# A helical minibinder against a YceI-like protein

The starting design was a 79-residue helical minibinder set against a largely helical patch of a lipid/polyisoprenoid-binding YceI-like domain-containing protein from a Marinimicrobia bacterium.

Target sequence: MNRFIFCLFIGFGFSQTMGLSTSKINYHGSHPLHSWIGTSSEAAGQITYDADTNSGTVTVEVALTSFDSRISSRDSNMLYYTDALDYPIVRFVSTNIEIYGDSLKINGDLSFHGVTKNINSVAIVNFDDGIEVAGSFAIELSDFNVKRPTFLLMQIANTIKIDYAFQAEK

Starting design: SMSFEELIAKLREIYERIRRQGKTYPADVGEAYKIIYKLLEKMPPDDPKAQEVKRILRRITSGDDFEEVLERILDILER

Modelled complex:
């Protein structure tokens, strides 16, 4: 008696969604007389990666209250000038990620101060133990309608440099 | 990260420190504001207490006594 075993192979493309296990974001502010760094380790988000298509996505959210510049009055001024009462969360959503070996070209929508702008970033990626991404970009405060405070008759720089490092684990 | 109750306790510590010092330093103001913003973040957006605190923060002027402002905020949040 022949039993016909019908095996239906349904091929699914597998995309892994991984939450951030660690995060670090630095913003670099400056004034003609000095510069400073504000650091957050409290960003949250998700990374997806599809090995079959070599493609992925990133979403990141970070509260402005999580940034520490080591001077409390500087941090409270940042919260005031960014209108953190109304816009407490900075959000990034990737729109395109190009992967070239261990290099990334990332485009995405940054929402900051009630304004959404597409930005680009270059990064390095490592897939050896989960996903590690480290990169940088810059923003112009005027692009986000952020008022630039004046100290000693001089404004802080309009350009804010950002660097970041994220880990996501399986 | 600090709980809502821990943040309230820290804000009260700052208030009591200002009272003991008899003077308000910029660092005390900065620290208090950071805590207040974190407290508001943990509250529902439509919470009447959060709305009242936000109104206070939006109306602060250089002529206001920060110790008195902080007392009002603590009274709202500790109800």
């Amino acid at each position: 008696m022949n039993r016909f075993i019908f095996c239906l192979f349904i091929g699914f493309g597998f995309s892994q969604t991984m939450g951030l296990s660690t995060s670090k974001i630095n913003y670099h502010g400056s004034h003609p007389l000095h510069s400073w760094i504000g650091t957050s380790s409290e960003a949250a988000g998700q990374i997806t990666y599809d090995a079959d298509t070599n493609s992925g996505t990133v979403t990141v959210e970070v509260a402005l209250t999580s940034f520490d510049s080591r001077i409390s009055s500087r941090d409270s001024n940042m919260l005031y000038y960014t209108d953190a009462l109304d816009y407490p969360i900075v959000r990034f959503v990737s729109t395109n990620i190009e992967i070239y070996g261990d290099s990334l070209k990332i485009n995405g929508d940054l929402s900051f101060h009630g304004v959404t702008k597409n930005i680009n970033s270059v990064a390095i990626v490592n897939f050896d133990d989960g996903i590690e991404v480290a990169g940088s970009f810059a923003i112009e405060l005027s692009d986000f309608n952020v008022k630039r405070p004046t100290f000693l008759l001089m404004q802080i720089a309009n350009t804010i440099k950002i660097d970041y490092a994220f880990q996501a684990e399986k | 990260s600090m709980s809502f109750e821990e943040l309230i306790a820290k804000l009260r510590e700052i208030y009591e420190r200002i009272r003991r010092q008899g003077k308000t330093y910029p660092a005390d103001v900065g620290e208090a504001y950071k805590i207040i913003y974190k407290l508001l973040e943990k509250m529902p957006p439509d919470d009447p207490k959060a709305q009242e605190v936000k109104r206070i923060l939006r109306r602060i002027t250089s002529g206001d006594d920060f110790e008195e402002v902080l007392e009002r905020i603590l009274d709202i949040l500790e109800r």

All structures and binding outcomes described here were computed, and none was measured.

Binder helix 2 made most of the contacts. Its Ala27 and Glu31 formed backbone hydrogen bonds to target Ser72, and its Tyr33 rested against target Ser76. Binder Lys34 lay along target Ser72 and Asp75, forming a salt bridge with the latter, while binder Tyr37 covered target Leu79, Ala84 and Leu85. Binder Lys38 leaned on target Thr65, to which binder Glu41 hydrogen-bonded. From helix 3, Leu57 met target Leu85 and Arg58 paired with target Asp86.

Each design carried mutations in the binder and was compared with the template, the best design up to that point.

## The face of helix 2

The A27E/D75E design had higher predicted affinity and became the template. Binder Glu27 kept the backbone hydrogen bond to target Ser72 and added hydrogen bonds to Ser72 and Ser73. A carboxylate can accept bonds from serine hydroxyls, which the methyl group of alanine cannot. The binder's own position 75, in helix 4, made no steady contact before or after, so Glu27 was the likelier contributor, although it was not tested alone.

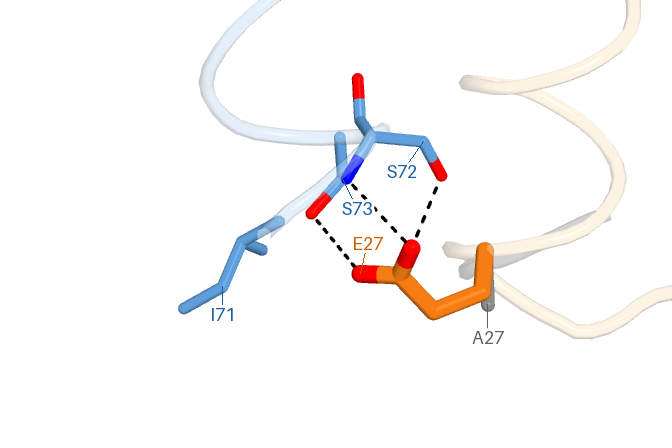
A27E beside target Ile71, Ser72 and Ser73, with the old side chain gray, the new one orange and target residues blue. Dashes in these pictures mark polar contacts in a single prediction; the discussion ignores those that don't recur across predictions.

Y33G/E41D was predicted to be strongly deleterious and was discarded. Binder Asp41 preserved the contacts with target Thr65, but Gly33 scarcely reached target Ser76. Elsewhere, binder Lys34 gained a salt bridge to target Asp68, and binder Glu27 lost its backbone bond to Ser72. Glycine probably both left a gap and loosened the helix.

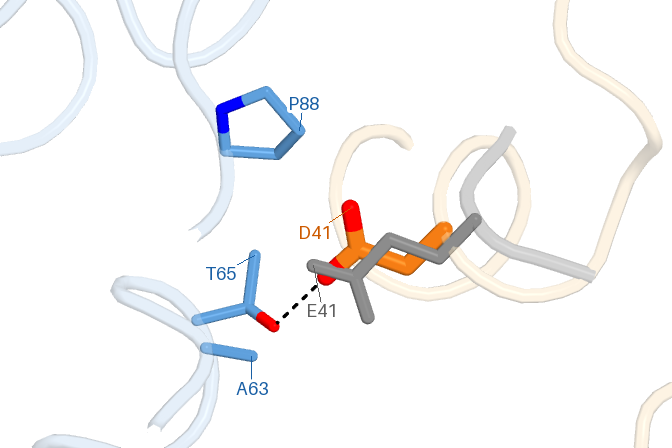
E41D with target Ala63, Thr65 and Pro88.

With K34Q/Y37F, predicted binding was greatly reduced, and the template stood. The complex could not be modelled reliably, so the new contacts were unknown. Glutamine lacks the charge with which binder Lys34 had paired with target Asp75, and phenylalanine keeps the ring of Tyr37 but drops its hydroxyl. The lost charge was the more obvious suspect, though either change could have mattered.

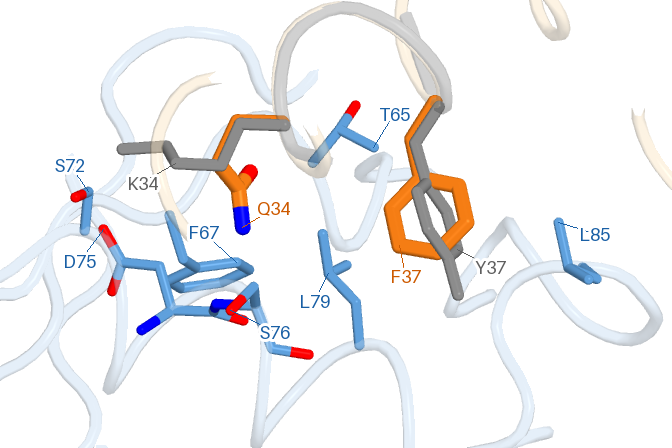
K34Q/Y37F laid onto the template's pose, near target Ser72, Asp75, Leu79 and Leu85.

Predicted affinity was also much lower for E27R/Y37T, which was set aside. No dependable binding position emerged. Arginine replaced the binder's hydrogen-bond acceptor beside the target serines with a donor, and threonine was probably too short to span target Leu79, Ala84 and Leu85 as tyrosine had.

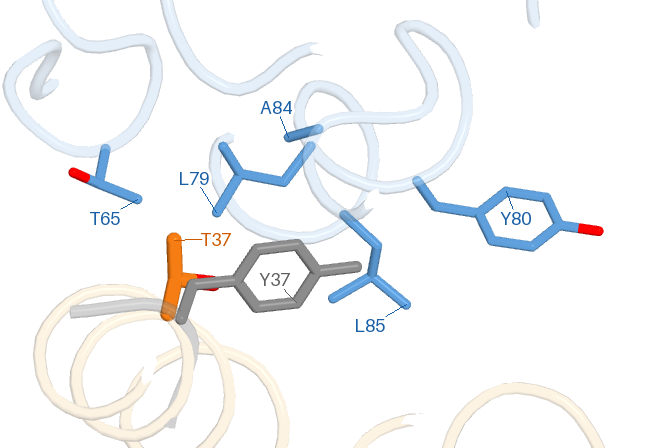
Y37T laid onto the template's pose, with target Leu79, Tyr80, Ala84 and Leu85.

## Around target Leu85, Asp86 and Pro88

L40P/K54E was predicted to be highly deleterious and was not kept. Both original binder residues had only grazed target Leu85, and the variant's placement was uncertain. Proline within helix 2 may have distorted the main binding element, while Glu54 could have brought an unwelcome negative charge near target Asp86.

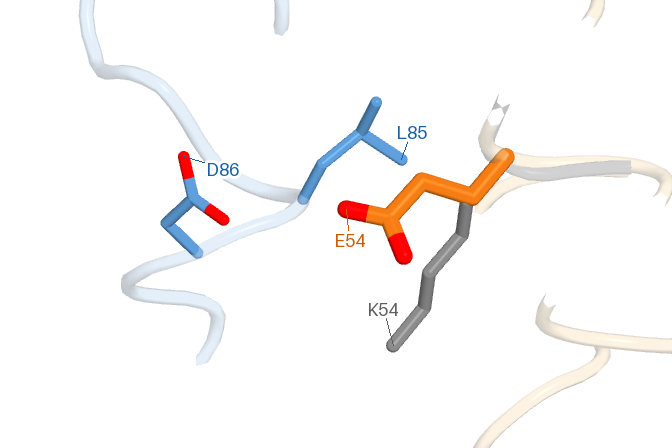
K54E laid onto the template's pose, beside target Leu85 and Asp86.

The double charge reversal E41R/R58E sharply reduced predicted binding, leaving the template in place. No trustworthy complex was obtained. Binder Glu41 had hydrogen-bonded to target Thr65, and Arg58 had formed a salt bridge with target Asp86. Glutamate at 58 would set acid against acid, a plausible penalty whatever Arg41 did.

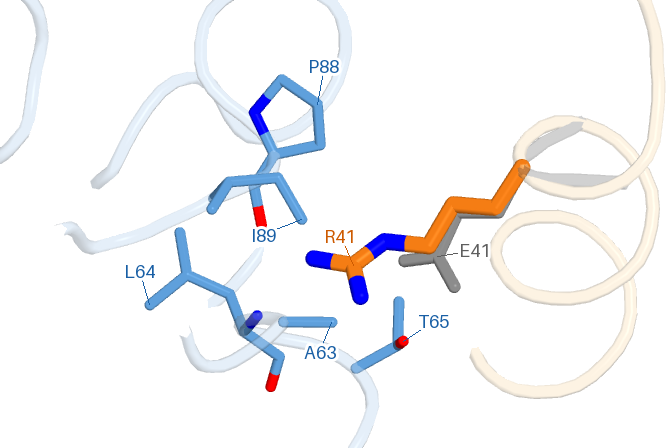
E41R laid onto the template's pose, with target Thr65, Pro88 and Ile89.

T24V/E41L was predicted to be beneficial, and both mutations entered the template. Binder position 41 gave up its hydrogen bond and packing with target Thr65, and the leucine settled against target Pro88 and Ile89 instead. Burying nonpolar surface there plausibly outweighed an exposed polar bond, for which water competes. Loop position 24 had no steady target contact as threonine or valine, although an indirect effect remained possible.

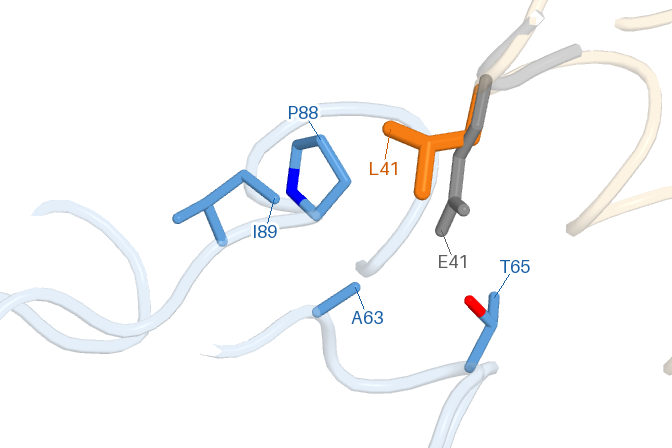
E41L among target Ala63, Thr65, Pro88 and Ile89.

For K54V/R58H, predicted affinity fell far below that of the new template, and the design was dropped. Its arrangement on the target was unresolved. Binder Lys54 had been marginal to target Leu85, but Arg58 had supplied the salt bridge to Asp86. Histidine, shorter and mostly uncharged at neutral pH, was unlikely to reproduce it.

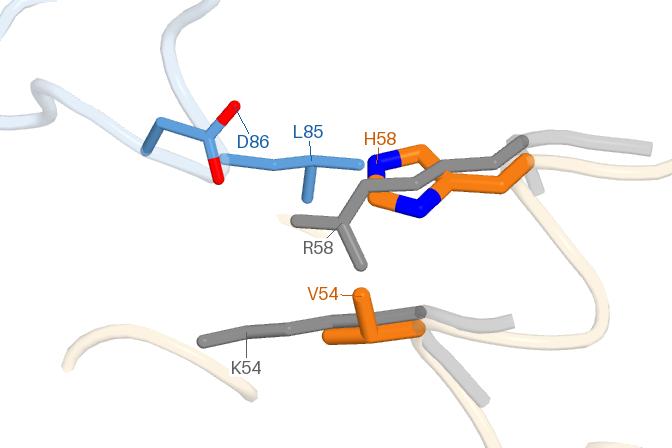
K54V/R58H next to target Leu85 and Asp86.

E27L/Y37V was likewise predicted to be strongly deleterious and was rejected. Without a credible model of the complex, only the old contacts offered clues. A leucine side chain at binder position 27 cannot hydrogen-bond to target Ser72 or Ser73. Valine at 37 is nonpolar but small, suggesting that the target's Leu79, Ala84 and Leu85 patch needed reach as well as hydrophobicity.

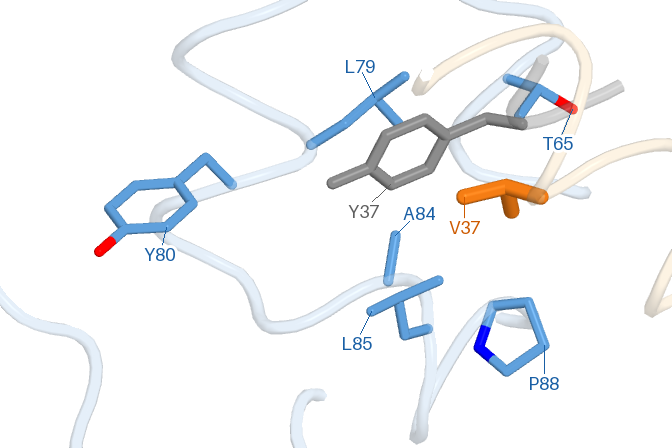
Y37V facing target Leu79, Tyr80, Ala84 and Leu85.

K38T/R58K gave much lower predicted affinity and was not adopted. Binder Lys58 retained the salt bridge to target Asp86 and also lay against Leu85. Binder Thr38, however, made only glancing contact with target Thr65, and binder Glu27 lost hydrogen bonds to Ser72. A shorter, beta-branched residue at 38 may have unsettled helix 2. Keeping a positive charge at 58 was not enough to protect this design.

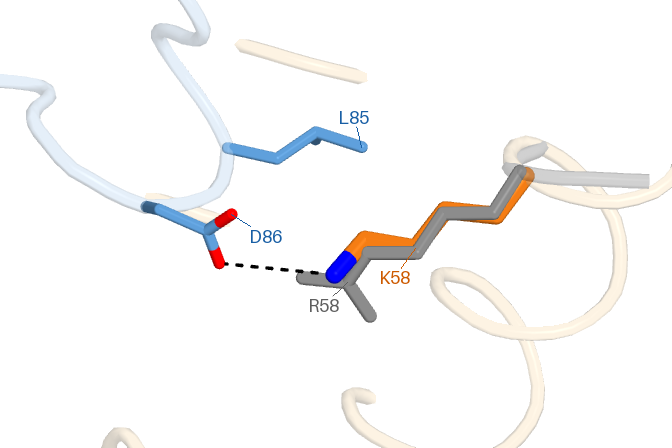
R58K beside target Leu85 and Asp86.

## The target helix from Ser72 to Ser76

Predicted binding was greatly reduced by E27K/L57F, so the template was retained. Binder Lys27 kept only the backbone hydrogen bond to target Ser72, losing the others that glutamate had made with Ser72 and Ser73. Binder Phe57 contacted target Leu85 much as leucine had. The visible loss was thus at 27, though a cost from the bulkier ring could not be excluded.

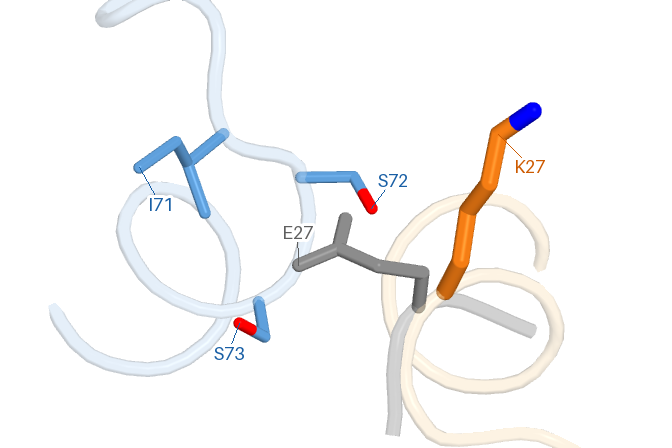
E27K with target Ile71, Ser72 and Ser73.

E27V/E31D lowered predicted affinity, though less severely, and was also left behind. Binder Val27 merely brushed target Ser72. At binder position 31, a backbone hydrogen bond to Ser72 gave way to one from the aspartate side chain. That bond may have partly compensated for the missing Glu27 carboxylate.

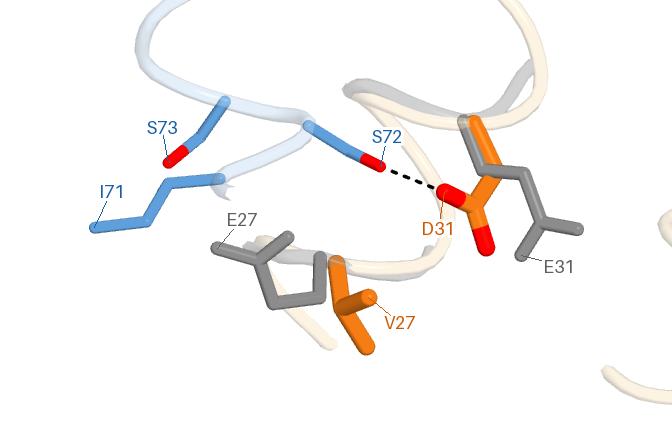
E27V/E31D near target Ile71, Ser72 and Ser73.

K34D/Y37K was predicted to be severely deleterious and went no further. The binder could not be placed with confidence. In the template's arrangement, Asp34 would face the like charge of target Asp75, and Lys37 would bring a charged group to the nonpolar patch that tyrosine had covered.

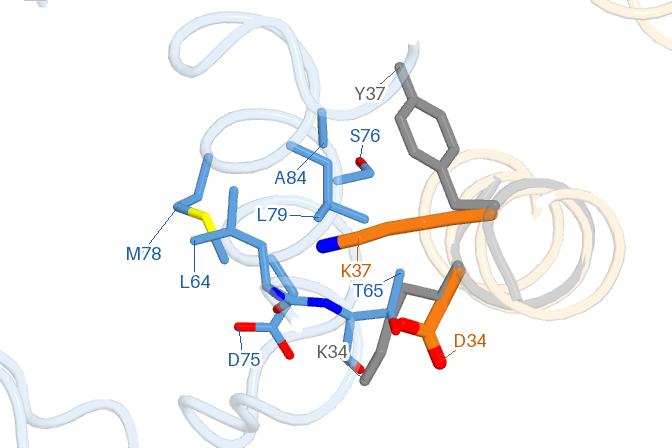
K34D/Y37K laid onto the template's pose, with target Asp75, Ser76, Leu79 and Ala84.

Y33F/R58L had far lower predicted affinity and did not displace the template. Here too the binding geometry was undetermined. Phenylalanine removed only a hydroxyl from the binder residue next to target Ser76, whereas leucine abolished the charge that had paired with target Asp86. The latter seemed the larger chemical loss, but the effects were not separated.

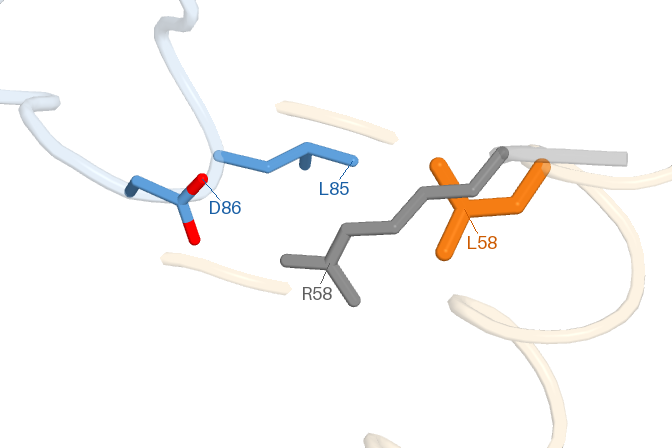
R58L beside target Leu85 and Asp86.

With Y33S/K34L, predicted binding was again heavily reduced, and neither mutation was kept. Binder Ser33 hardly reached target Ser76. Binder Leu34 still touched target Asp75 but lost the salt bridge and the contact with Ser72, while binder Glu27 lost its bond to the Ser72 backbone. Leucine apparently supplied bulk where a countercharge was needed, and serine too little bulk.

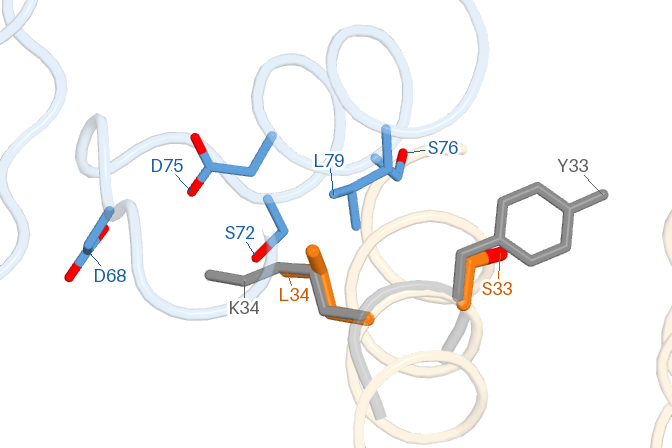
Y33S/K34L facing target Ser72, Asp75, Ser76 and Leu79.

P26I/Y33K improved predicted binding and became the template. Binder Pro26 had only skimmed target Ser73, whereas Ile26 fitted against it. Binder Lys33 maintained the contact with target Ser76, suggesting that a long aliphatic chain could stand in for the ring where glycine and serine had fallen short. The gain came despite the loss of a Glu27 hydrogen bond and of Lys34 packing, both to target Ser72, and could not be assigned to either mutation alone.

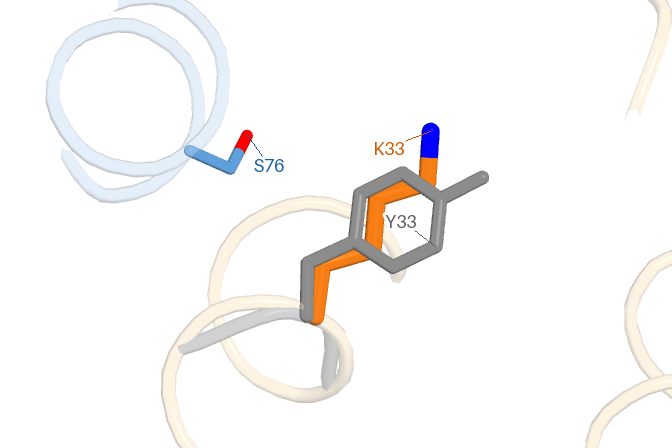
Y33K against target Ser76.

## The assembled interface

This design was the best overall, carrying T24V/P26I/A27E/Y33K/E41L/D75E. Its predicted affinity was far higher than that of the starting design, and its interface was modelled with confidence.

Final design: SMSFEELIAKLREIYERIRRQGKVYIEDVGEAKKIIYKLLLKMPPDDPKAQEVKRILRRITSGDDFEEVLERILEILER

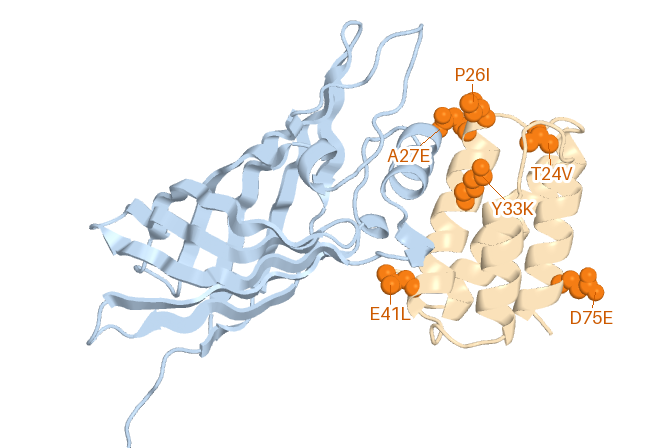
The final complex, with the target pale blue, the binder pale orange and side chains that differ from the start as orange spheres.

Because mutations came in pairs, the preferences at single positions remained inferences. At one end of binder helix 2, the predictions favored glutamate at 27, hydrogen-bonding to target Ser72 and Ser73, with isoleucine at 26 against Ser73 and a long side chain at 33 reaching Ser76. Further along, they favored the large tyrosine at 37 over target Leu79, Ala84 and Leu85, lysine at 38 against Thr65, and nonpolar leucine at 41 against Pro88 and Ile89. Binder Leu57 completed the cover of target Leu85.

They also favored positive charges opposite the target's aspartates: binder Lys34 for Asp75 and binder Arg58 for Asp86. In the final model, Lys34 additionally hydrogen-bonded to the backbone of target Phe67.

The predictions argued against neutralizing or reversing those charges, replacing Glu27 with basic or nonpolar residues, putting short side chains at 33, 37 or 38, and introducing proline into the body of helix 2.